Designing an antibody Fv against a conserved protein from Alphaproteobacteria

The target was a conserved protein from Alphaproteobacteria, or possibly one domain of it, and the binder was an antibody Fv.

Target sequence: MDGHLKETEFQDAGLTAQSIVGEVMRRHPATLPVFLRRHMHCPGCPMAPFMTLAEAAENYRTDLGALLAELNAACR

Starting design: VH: EVQLQQSGPELVKPGASVKMSCKASGYTFTDYFMNWVKQSHGKSLEWIGRIVPKAGATFYNQKFKGKATLTVDKSSRTAHMELRSLTSADSALYFCVRQGIRYEYYDTYWGQGTTVTVSS VL: DILLTQSPAILSVSPGERVSFSCRASQSVNNELHWYQQRTNGSPRLVIKYASTLASGIPSRFSGSGSGTDFTLSINSVESEDIADYYCQQLYSATHTFGGGTKLEIK

This is the structural model for those sequences.
Amino acid sequence: MDGHLKETEFQDAGLTAQSIVGEVMRRHPATLPVFLRRHMHCPGCPMAPFMTLAEAAENYRTDLGALLAELNAACR
Amino acid sequence: EVQLQQSGPELVKPGASVKMSCKASGYTFTDYFMNWVKQSHGKSLEWIGRIVPKAGATFYNQKFKGKATLTVDKSSRTAHMELRSLTSADSALYFCVRQGIRYEYYDTYWGQGTTVTVSS
Amino acid sequence: DILLTQSPAILSVSPGERVSFSCRASQSVNNELHWYQQRTNGSPRLVIKYASTLASGIPSRFSGSGSGTDFTLSINSVESEDIADYYCQQLYSATHTFGGGTKLEIK
Repeated sequence: MDGHLKETEFQDAGLTAQSIVGEVMRRHPATLPVFLRRHMHCPGCPMAPFMTLAEAAENYRTDLGALLAELNAACR
Repeated sequence: EVQLQQSGPELVKPGASVKMSCKASGYTFTDYFMNWVKQSHGKSLEWIGRIVPKAGATFYNQKFKGKATLTVDKSSRTAHMELRSLTSADSALYFCVRQGIRYEYYDTYWGQGTTVTVSS
Repeated sequence: DILLTQSPAILSVSPGERVSFSCRASQSVNNELHWYQQRTNGSPRLVIKYASTLASGIPSRFSGSGSGTDFTLSINSVESEDIADYYCQQLYSATHTFGGGTKLEIK
């Protein structure tokens, strides 16, 4: 076994349907373009700190699966 | 240790309202969703909704809009659910459930349940 | 709402046998599916989170698998303390839903 600690400990599945929109953007600024490209006006929305990604996807009628995939990719 | 202590059983008449409580301890109350779940006779489980204690923001299962109202008292670390216009269909066991918001790996924790019995 | 169908309604096995519980979703829930155990007169207890991650304090004889629409909870060697009802829950949609449950019996 290699004794080197590297990207193999990468935590790829940090964001879920229950992640809070405002926390996602705050902790991962690279996610802002994903929301904006989807015309989700989450960055300026006062409800973002209180809304899950599932709730936001429903509100903005966007595909949650694709949203999660793009957001998690942006967090790497 | 995380504990959710729910209020005692309620025996009520049709048409009345009931308000039950869920007192939280052992964690930072404002960092977690508080969910409510109904368990009917025959053991089926239905999610009622959730509240974010920091700001009192709620999201309800459409089936329970107008029936249930979720609130919190941050100073006493207590969540409440009020059920209005009770019928026999509302007779059930009701749980509060803490759900992690940060670090999606947090486990859920369930209260002991509050029994509501609606009888005429 | 996303429908979760659990089958069968009752599983009857001998001590030490392997048992598997099925949960099928009406549309993909990715891995946003939890499994709960509820003993008689008890509260639900989280067993598996996110389809396959063992919850804190749960014996290693429990495991979960699946993604998308088909999910399985397994107990490698059933013990008498495992007698309970088992439920799946999805948290993929804004409105969470539960399966109807499967009762585990020891014959």

All structures and binding effects here were computed, and none was measured. Residues are numbered sequentially along each chain. Binder residues are marked heavy-chain or light-chain, and the rest belong to the target.

The starting design sat mainly against two target loops. On the first, light-chain Glu32 and Tyr50 lay against Thr16, while heavy-chain Gln99, light-chain His96 and the backbone of light-chain Leu91 hydrogen-bonded to Gln18. Heavy-chain Phe33 and Ile101 covered Ile20. On the second, heavy-chain CDR-H2 surrounded the target's Phe50, and heavy-chain Arg50 formed a salt bridge with Glu55 in the adjoining helix. Each variant was compared with the parent sequence, meaning the best design up to that point.

Variant 1. The mutation was heavy-chain Glu104Pro, in CDR-H3, where the glutamate had hydrogen-bonded to the target's Ser19. Against the parent sequence, the variant was predicted to bind tighter. The proline made no lasting target contact, so contacts did not explain the gain. Proline restricts the backbone and may have held the loop in a useful shape. The mutation was carried forward.

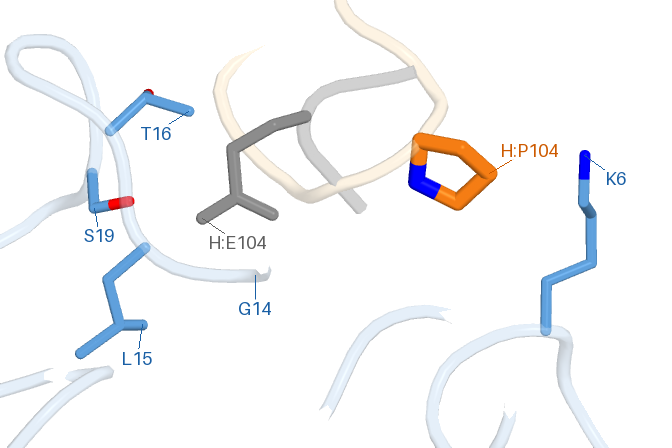
Heavy-chain Glu104Pro near target Gly14, Thr16 and Ser19, with the old side chain in gray, the new one in orange and target residues in blue. These views use one predicted model apiece and draw its polar contacts as dashes; the text counts only contacts that most of the models share.

Variant 2. Heavy-chain Ala55Met and Gln99His were combined with light-chain Ser93Ile. The alanine had rested on the target's Phe50, the glutamine had hydrogen-bonded to Gln18, and the serine had grazed Gln18 and Ala54. After these mutations, the binder was expected to bind more loosely. The methionine and isoleucine kept similar contacts, but the histidine lost hold of Gln18. The pose shifted, and heavy-chain Arg102 lost a salt bridge to Glu23. The missing polar bonds were plausible causes, though no single mutation could be blamed. None was kept.

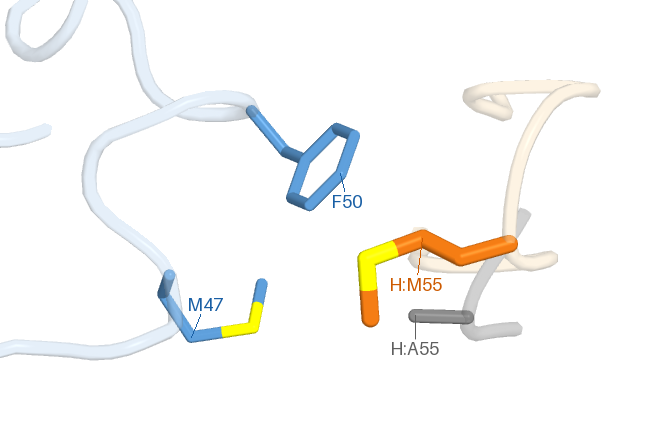
Heavy-chain Ala55Met beside target Met47 and Phe50.

Variant 3. Heavy-chain Phe59Asn replaced a CDR-H2 ring that had lain against the target's Glu55. The predicted effect was much weaker binding, and the mutation was dropped. The variant could not be placed reliably, so its contacts were unknown. A small polar amide probably could not replace the broad surface covering Glu55, which may also have sheltered the salt bridge from water.

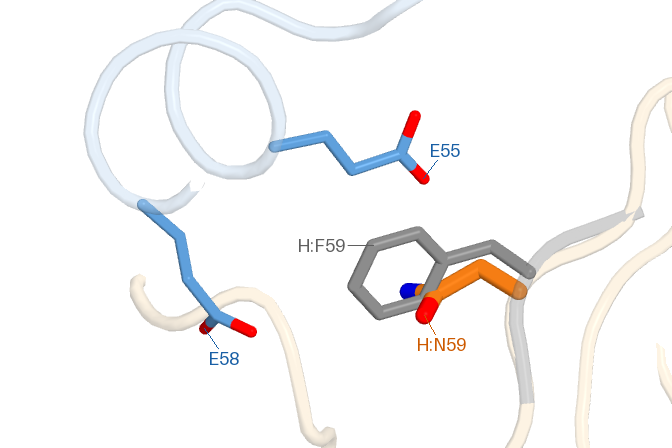
Heavy-chain Phe59Asn, laid onto the parent's pose, near target Glu55 and Glu58.

Variant 4. This variant carried heavy-chain Phe59Ile, Ile101Thr and Tyr103Phe, at positions that had touched the target's Glu55, Ile20 and Phe10, respectively. In the calculation, the set hurt binding, and it was discarded. The isoleucine still met Glu55 and the threonine still met Ile20, while the new phenylalanine lay on Gly14 and Thr16. The first two offered less nonpolar surface than their predecessors, a possible cause that this variant could not isolate.

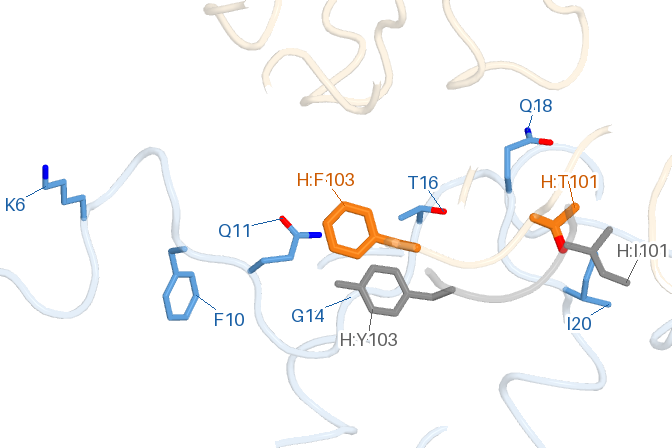
Heavy-chain Tyr103Phe and Ile101Thr among target Phe10, Gly14, Thr16 and Ile20.

Variant 5. Heavy-chain Arg50His, Tyr103Val and Pro104Asp came together. The arginine had bonded to the target's Glu55 and the backbone of its Phe50, the tyrosine had rested on Phe10, and the proline had no stable partner. The variant was predicted to bind far more weakly than the parent sequence, which was retained. No dependable pose emerged. Histidine is shorter than arginine and mostly uncharged, so it probably lost the salt bridge, but the CDR-H3 mutations could also have contributed.

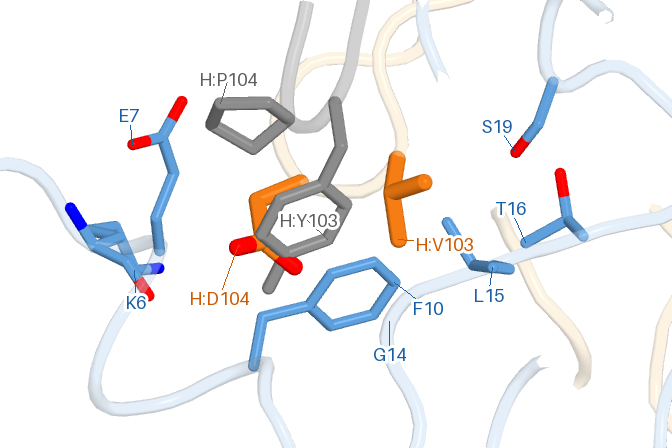
Heavy-chain Tyr103Val and Pro104Asp, laid onto the parent's pose, near target Phe10, Gly14 and Ser19.

Variant 6. Heavy-chain Val52Trp altered a CDR-H2 residue that had pressed against the target's Phe50. After this mutation, the binder was expected to bind much more loosely, and the valine stayed. The modelled placement was too uncertain to read. Most likely, the large indole did not fit where a compact valine already met the target's ring.

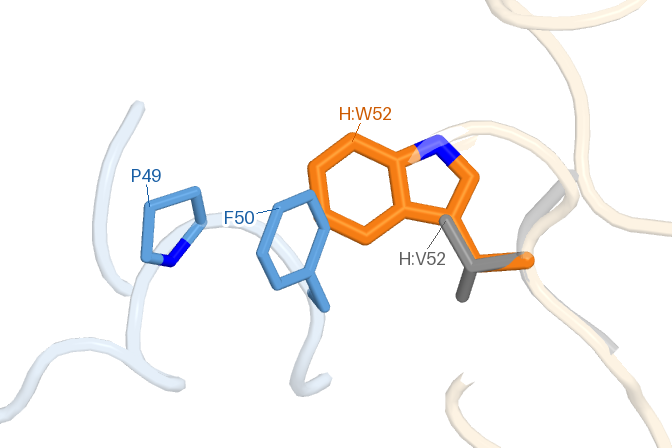
Heavy-chain Val52Trp, laid onto the parent's pose, beside target Pro49 and Phe50.

Variant 7. Heavy-chain Tyr103Lys was joined by light-chain Asn30Gly and Glu32Tyr. The tyrosine had contacted Phe10, the asparagine had brushed Leu68, and the glutamate had covered Thr16 and Ala17, hydrogen-bonding to the latter's backbone. The computed effect was weaker binding, so the set was rejected. The lysine lay on Ala13 and Gly14, and the glycine had no regular contact. The new tyrosine preserved the glutamate's contacts and reached Leu68. However, light-chain Tyr50 came off Thr16 and light-chain Leu91 no longer packed against Gln18. The added bulk may have displaced these neighbors, though the mutations were not separated.

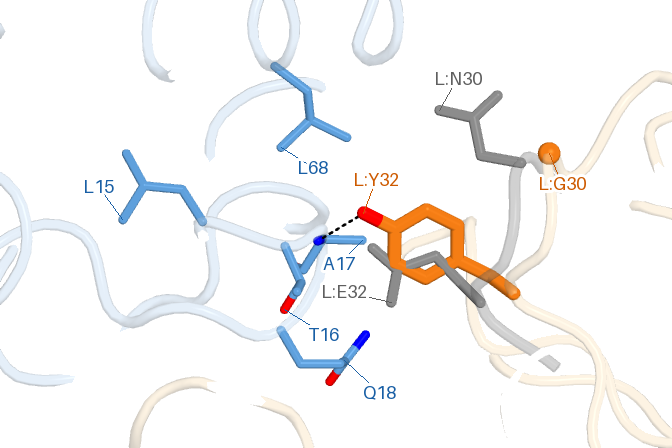
Light-chain Glu32Tyr and Asn30Gly near target Thr16, Ala17, Gln18 and Leu68.

Variant 8. Heavy-chain Tyr103Phe, now alone, removed the hydroxyl from the ring that had touched Phe10. It neither helped nor hurt predicted binding appreciably and was not adopted. The phenylalanine only skimmed Ala13, while heavy-chain Phe33 picked up the target's Phe50. The hydroxyl and the Phe10 contact therefore seemed dispensable, which pointed to the other two mutations for the loss in variant 4.

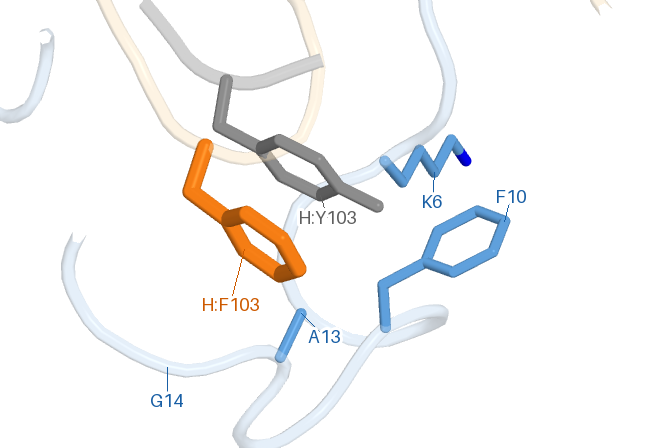
Heavy-chain Tyr103Phe near target Phe10, Ala13 and Gly14.

Variant 9. Light-chain Tyr50Ile changed the CDR-L2 residue that had leaned on Thr16. Variant and parent sequence were predicted to bind about equally, and the tyrosine remained. The isoleucine made no persistent contact, but heavy-chain Tyr106 hydrogen-bonded to Thr16 and touched Gln18, and heavy-chain Tyr105 reached Phe10. CDR-H3 apparently made up for the lost contact.

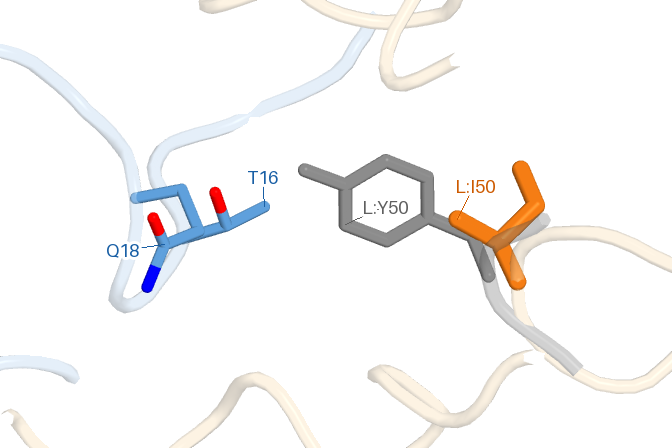
Light-chain Tyr50Ile near target Thr16 and Gln18.

Variant 10. Heavy-chain Phe33Leu replaced the CDR-H1 ring that had spanned Ile20 and Thr52. After this mutation, the binder was expected to bind tighter, and the variant became the parent sequence. The leucine kept only Ile20, but CDR-H3 gained contacts: heavy-chain Arg102 with Arg27, heavy-chain Tyr103 with Gly14, and heavy-chain Tyr106 with Thr16. Heavy-chain Arg102 also moved away from the like charge of Arg26. A smaller nonpolar side chain may have let the neighboring loop settle better.

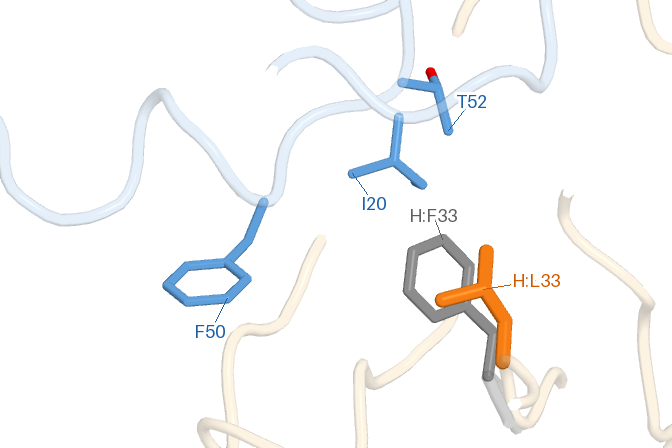
Heavy-chain Phe33Leu beside target Ile20, Phe50 and Thr52.

Variant 11. Heavy-chain Tyr103Lys and Tyr105Ser were combined with light-chain Leu91Arg. The first tyrosine had rested on Gly14, the second had no consistent contact by then, and the leucine had lain against Gln18 while bonding to it through the backbone. The predicted effect was stronger binding, and all three were carried forward. The lysine kept Gly14 and added a hydrogen bond to the backbone of Asp12. The serine stayed clear of the target, and the arginine preserved the leucine's contacts. Added positive charge may have suited the acidic stretch around Asp12, but credit belonged to the set, especially as the same lysine had appeared in variant 7.

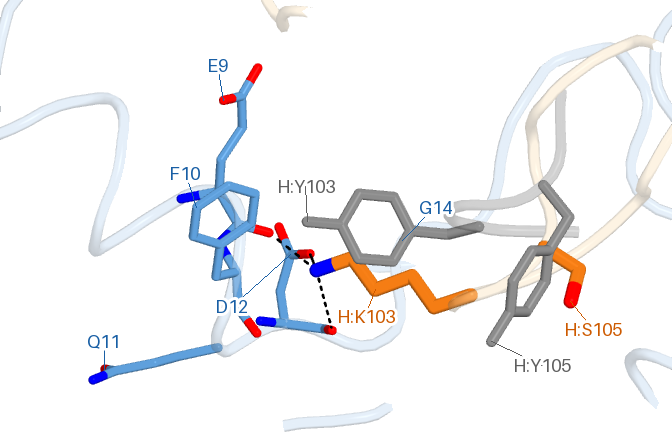
Heavy-chain Tyr103Lys and Tyr105Ser near target Glu9, Phe10, Asp12 and Gly14.

Variant 12. Light-chain His96Asp changed a CDR-L3 residue that had both pressed on Gln18 and hydrogen-bonded to it. In the calculation, it hurt binding severely and was discarded. The aspartate hardly reached Gln18, and a new contact between heavy-chain Phe59 and Met51 did not compensate. The shorter side chain probably left a gap and placed a poorly satisfied charge in the interface.

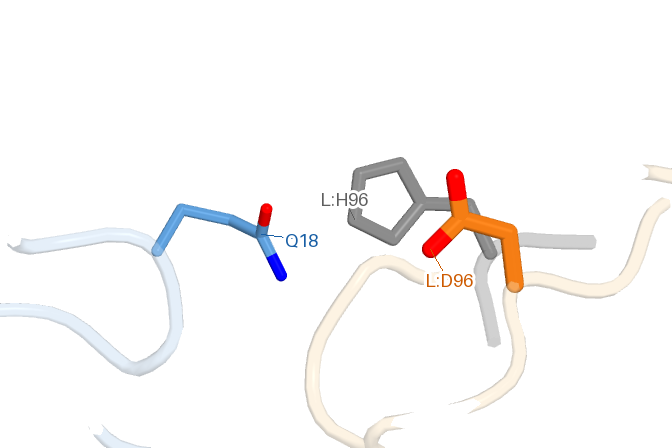
Light-chain His96Asp beside target Gln18.

Variant 13. Heavy-chain Ala57Gln lengthened a CDR-H2 side chain that had touched the target's Phe50. The variant was predicted to bind about as well as the parent sequence and was not kept. The glutamine touched the same ring and added no bond, suggesting that this position had spare room but little to gain from filling it this way.

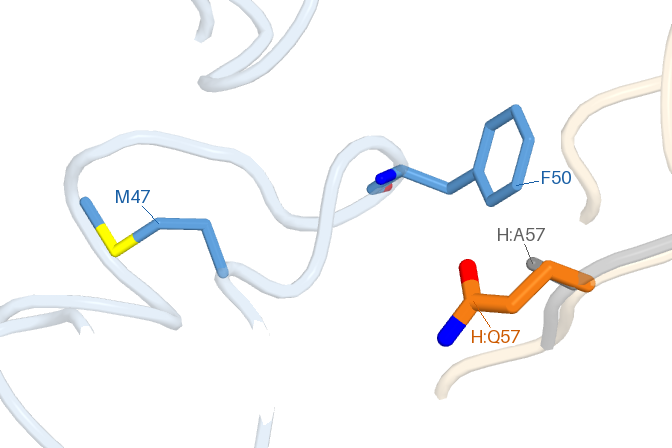
Heavy-chain Ala57Gln near target Met47 and Phe50.

Variant 14. Heavy-chain Leu33Trp revisited the position whose leucine had contacted Ile20. After this mutation, the binder was expected to bind more loosely, so the leucine stayed. The tryptophan reached the target's Ile20, Phe50, Met51 and Thr52, but the pose shifted. Light-chain Tyr92 gained Ala17 and Leu68, while light-chain His96 lost Gln18 and heavy-chain Arg102 no longer rested on Arg27. The indole seemed to wedge the partners out of register, consistent with leucine having outperformed phenylalanine.

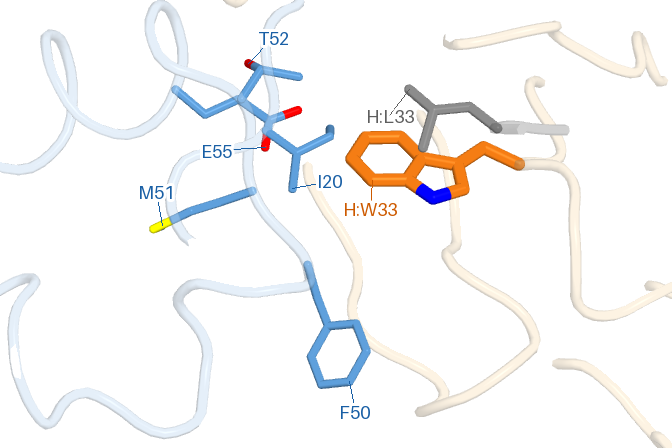
Heavy-chain Leu33Trp among target Ile20, Phe50, Met51 and Thr52.

Variant 15. Light-chain Ala94Lys replaced a small CDR-L3 residue that had sat against Glu55. The computed effect was weaker binding, and the mutation was dropped. The lysine kept that contact and formed a salt bridge with Glu58, so the contacts did not explain the loss. Confining a long, charged side chain may have cost more than the bridge returned.

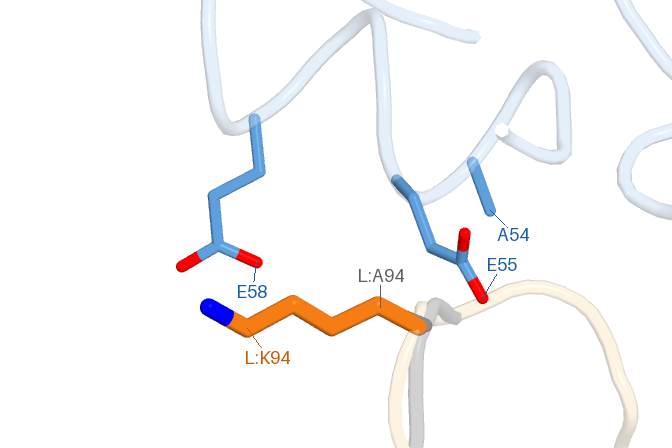
Light-chain Ala94Lys near target Ala54, Glu55 and Glu58.

Variant 16. Heavy-chain Arg50Tyr, made alone, replaced the arginine that had bonded to the target's Glu55 and Phe50 backbone. It hurt predicted binding greatly and was rejected. No trustworthy pose was found. Tyrosine cannot form the salt bridge, and this result suggested that losing the arginine could also have been enough to account for variant 5.

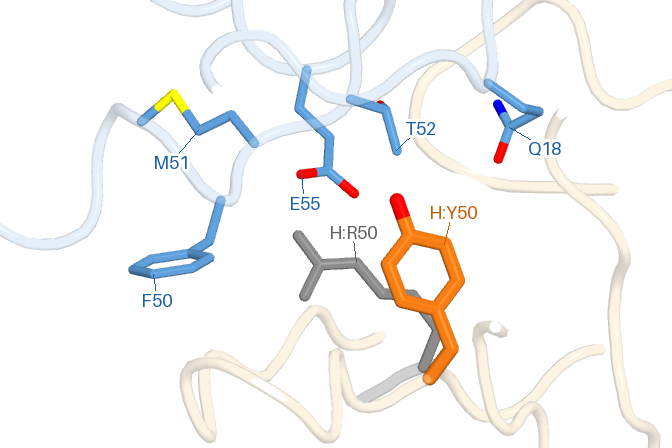
Heavy-chain Arg50Tyr, laid onto the parent's pose, near target Gln18, Phe50 and Glu55.

The best design overall was variant 11, carrying heavy-chain Phe33Leu, Tyr103Lys, Glu104Pro and Tyr105Ser with light-chain Leu91Arg. It was predicted to bind far better than the starting design, and its interface was modelled with confidence.

Final design: VH: EVQLQQSGPELVKPGASVKMSCKASGYTFTDYLMNWVKQSHGKSLEWIGRIVPKAGATFYNQKFKGKATLTVDKSSRTAHMELRSLTSADSALYFCVRQGIRKPSYDTYWGQGTTVTVSS VL: DILLTQSPAILSVSPGERVSFSCRASQSVNNELHWYQQRTNGSPRLVIKYASTLASGIPSRFSGSGSGTDFTLSINSVESEDIADYYCQQRYSATHTFGGGTKLEIK

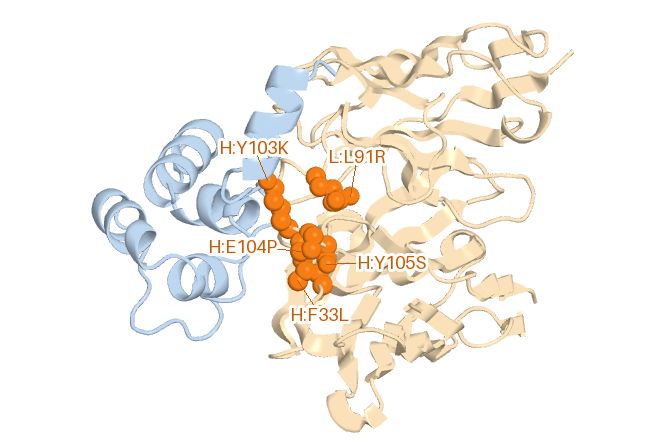
The whole final complex, with the target in pale blue, the binder in pale orange and side chains that differ from the start as orange spheres.

For this target, the predictions favored an interface anchored at Gln18 and at the Phe50 to Glu55 stretch. Gln18 wanted hydrogen-bonding partners, notably light-chain His96, accompanied by heavy-chain Gln99 and the backbone of light-chain residue 91. Glu55 wanted the positive charge of heavy-chain Arg50 and the broad nonpolar face of heavy-chain Phe59. The target's Phe50 suited compact heavy-chain Val52, and Ile20 suited medium aliphatic side chains, heavy-chain Leu33 and Ile101. In CDR-H3, the predictions favored heavy-chain Pro104 and, as a set, heavy-chain Lys103 and Ser105 with light-chain Arg91. Heavy-chain positions 57 and 103 and light-chain position 50 tolerated some change.

The predictions argued against tryptophan at heavy-chain positions 33 and 52, asparagine at heavy-chain 59, aspartate at light-chain 96, lysine at light-chain 94, and giving up heavy-chain Arg50. Preserving the fit around the anchors counted for more than adding contacts.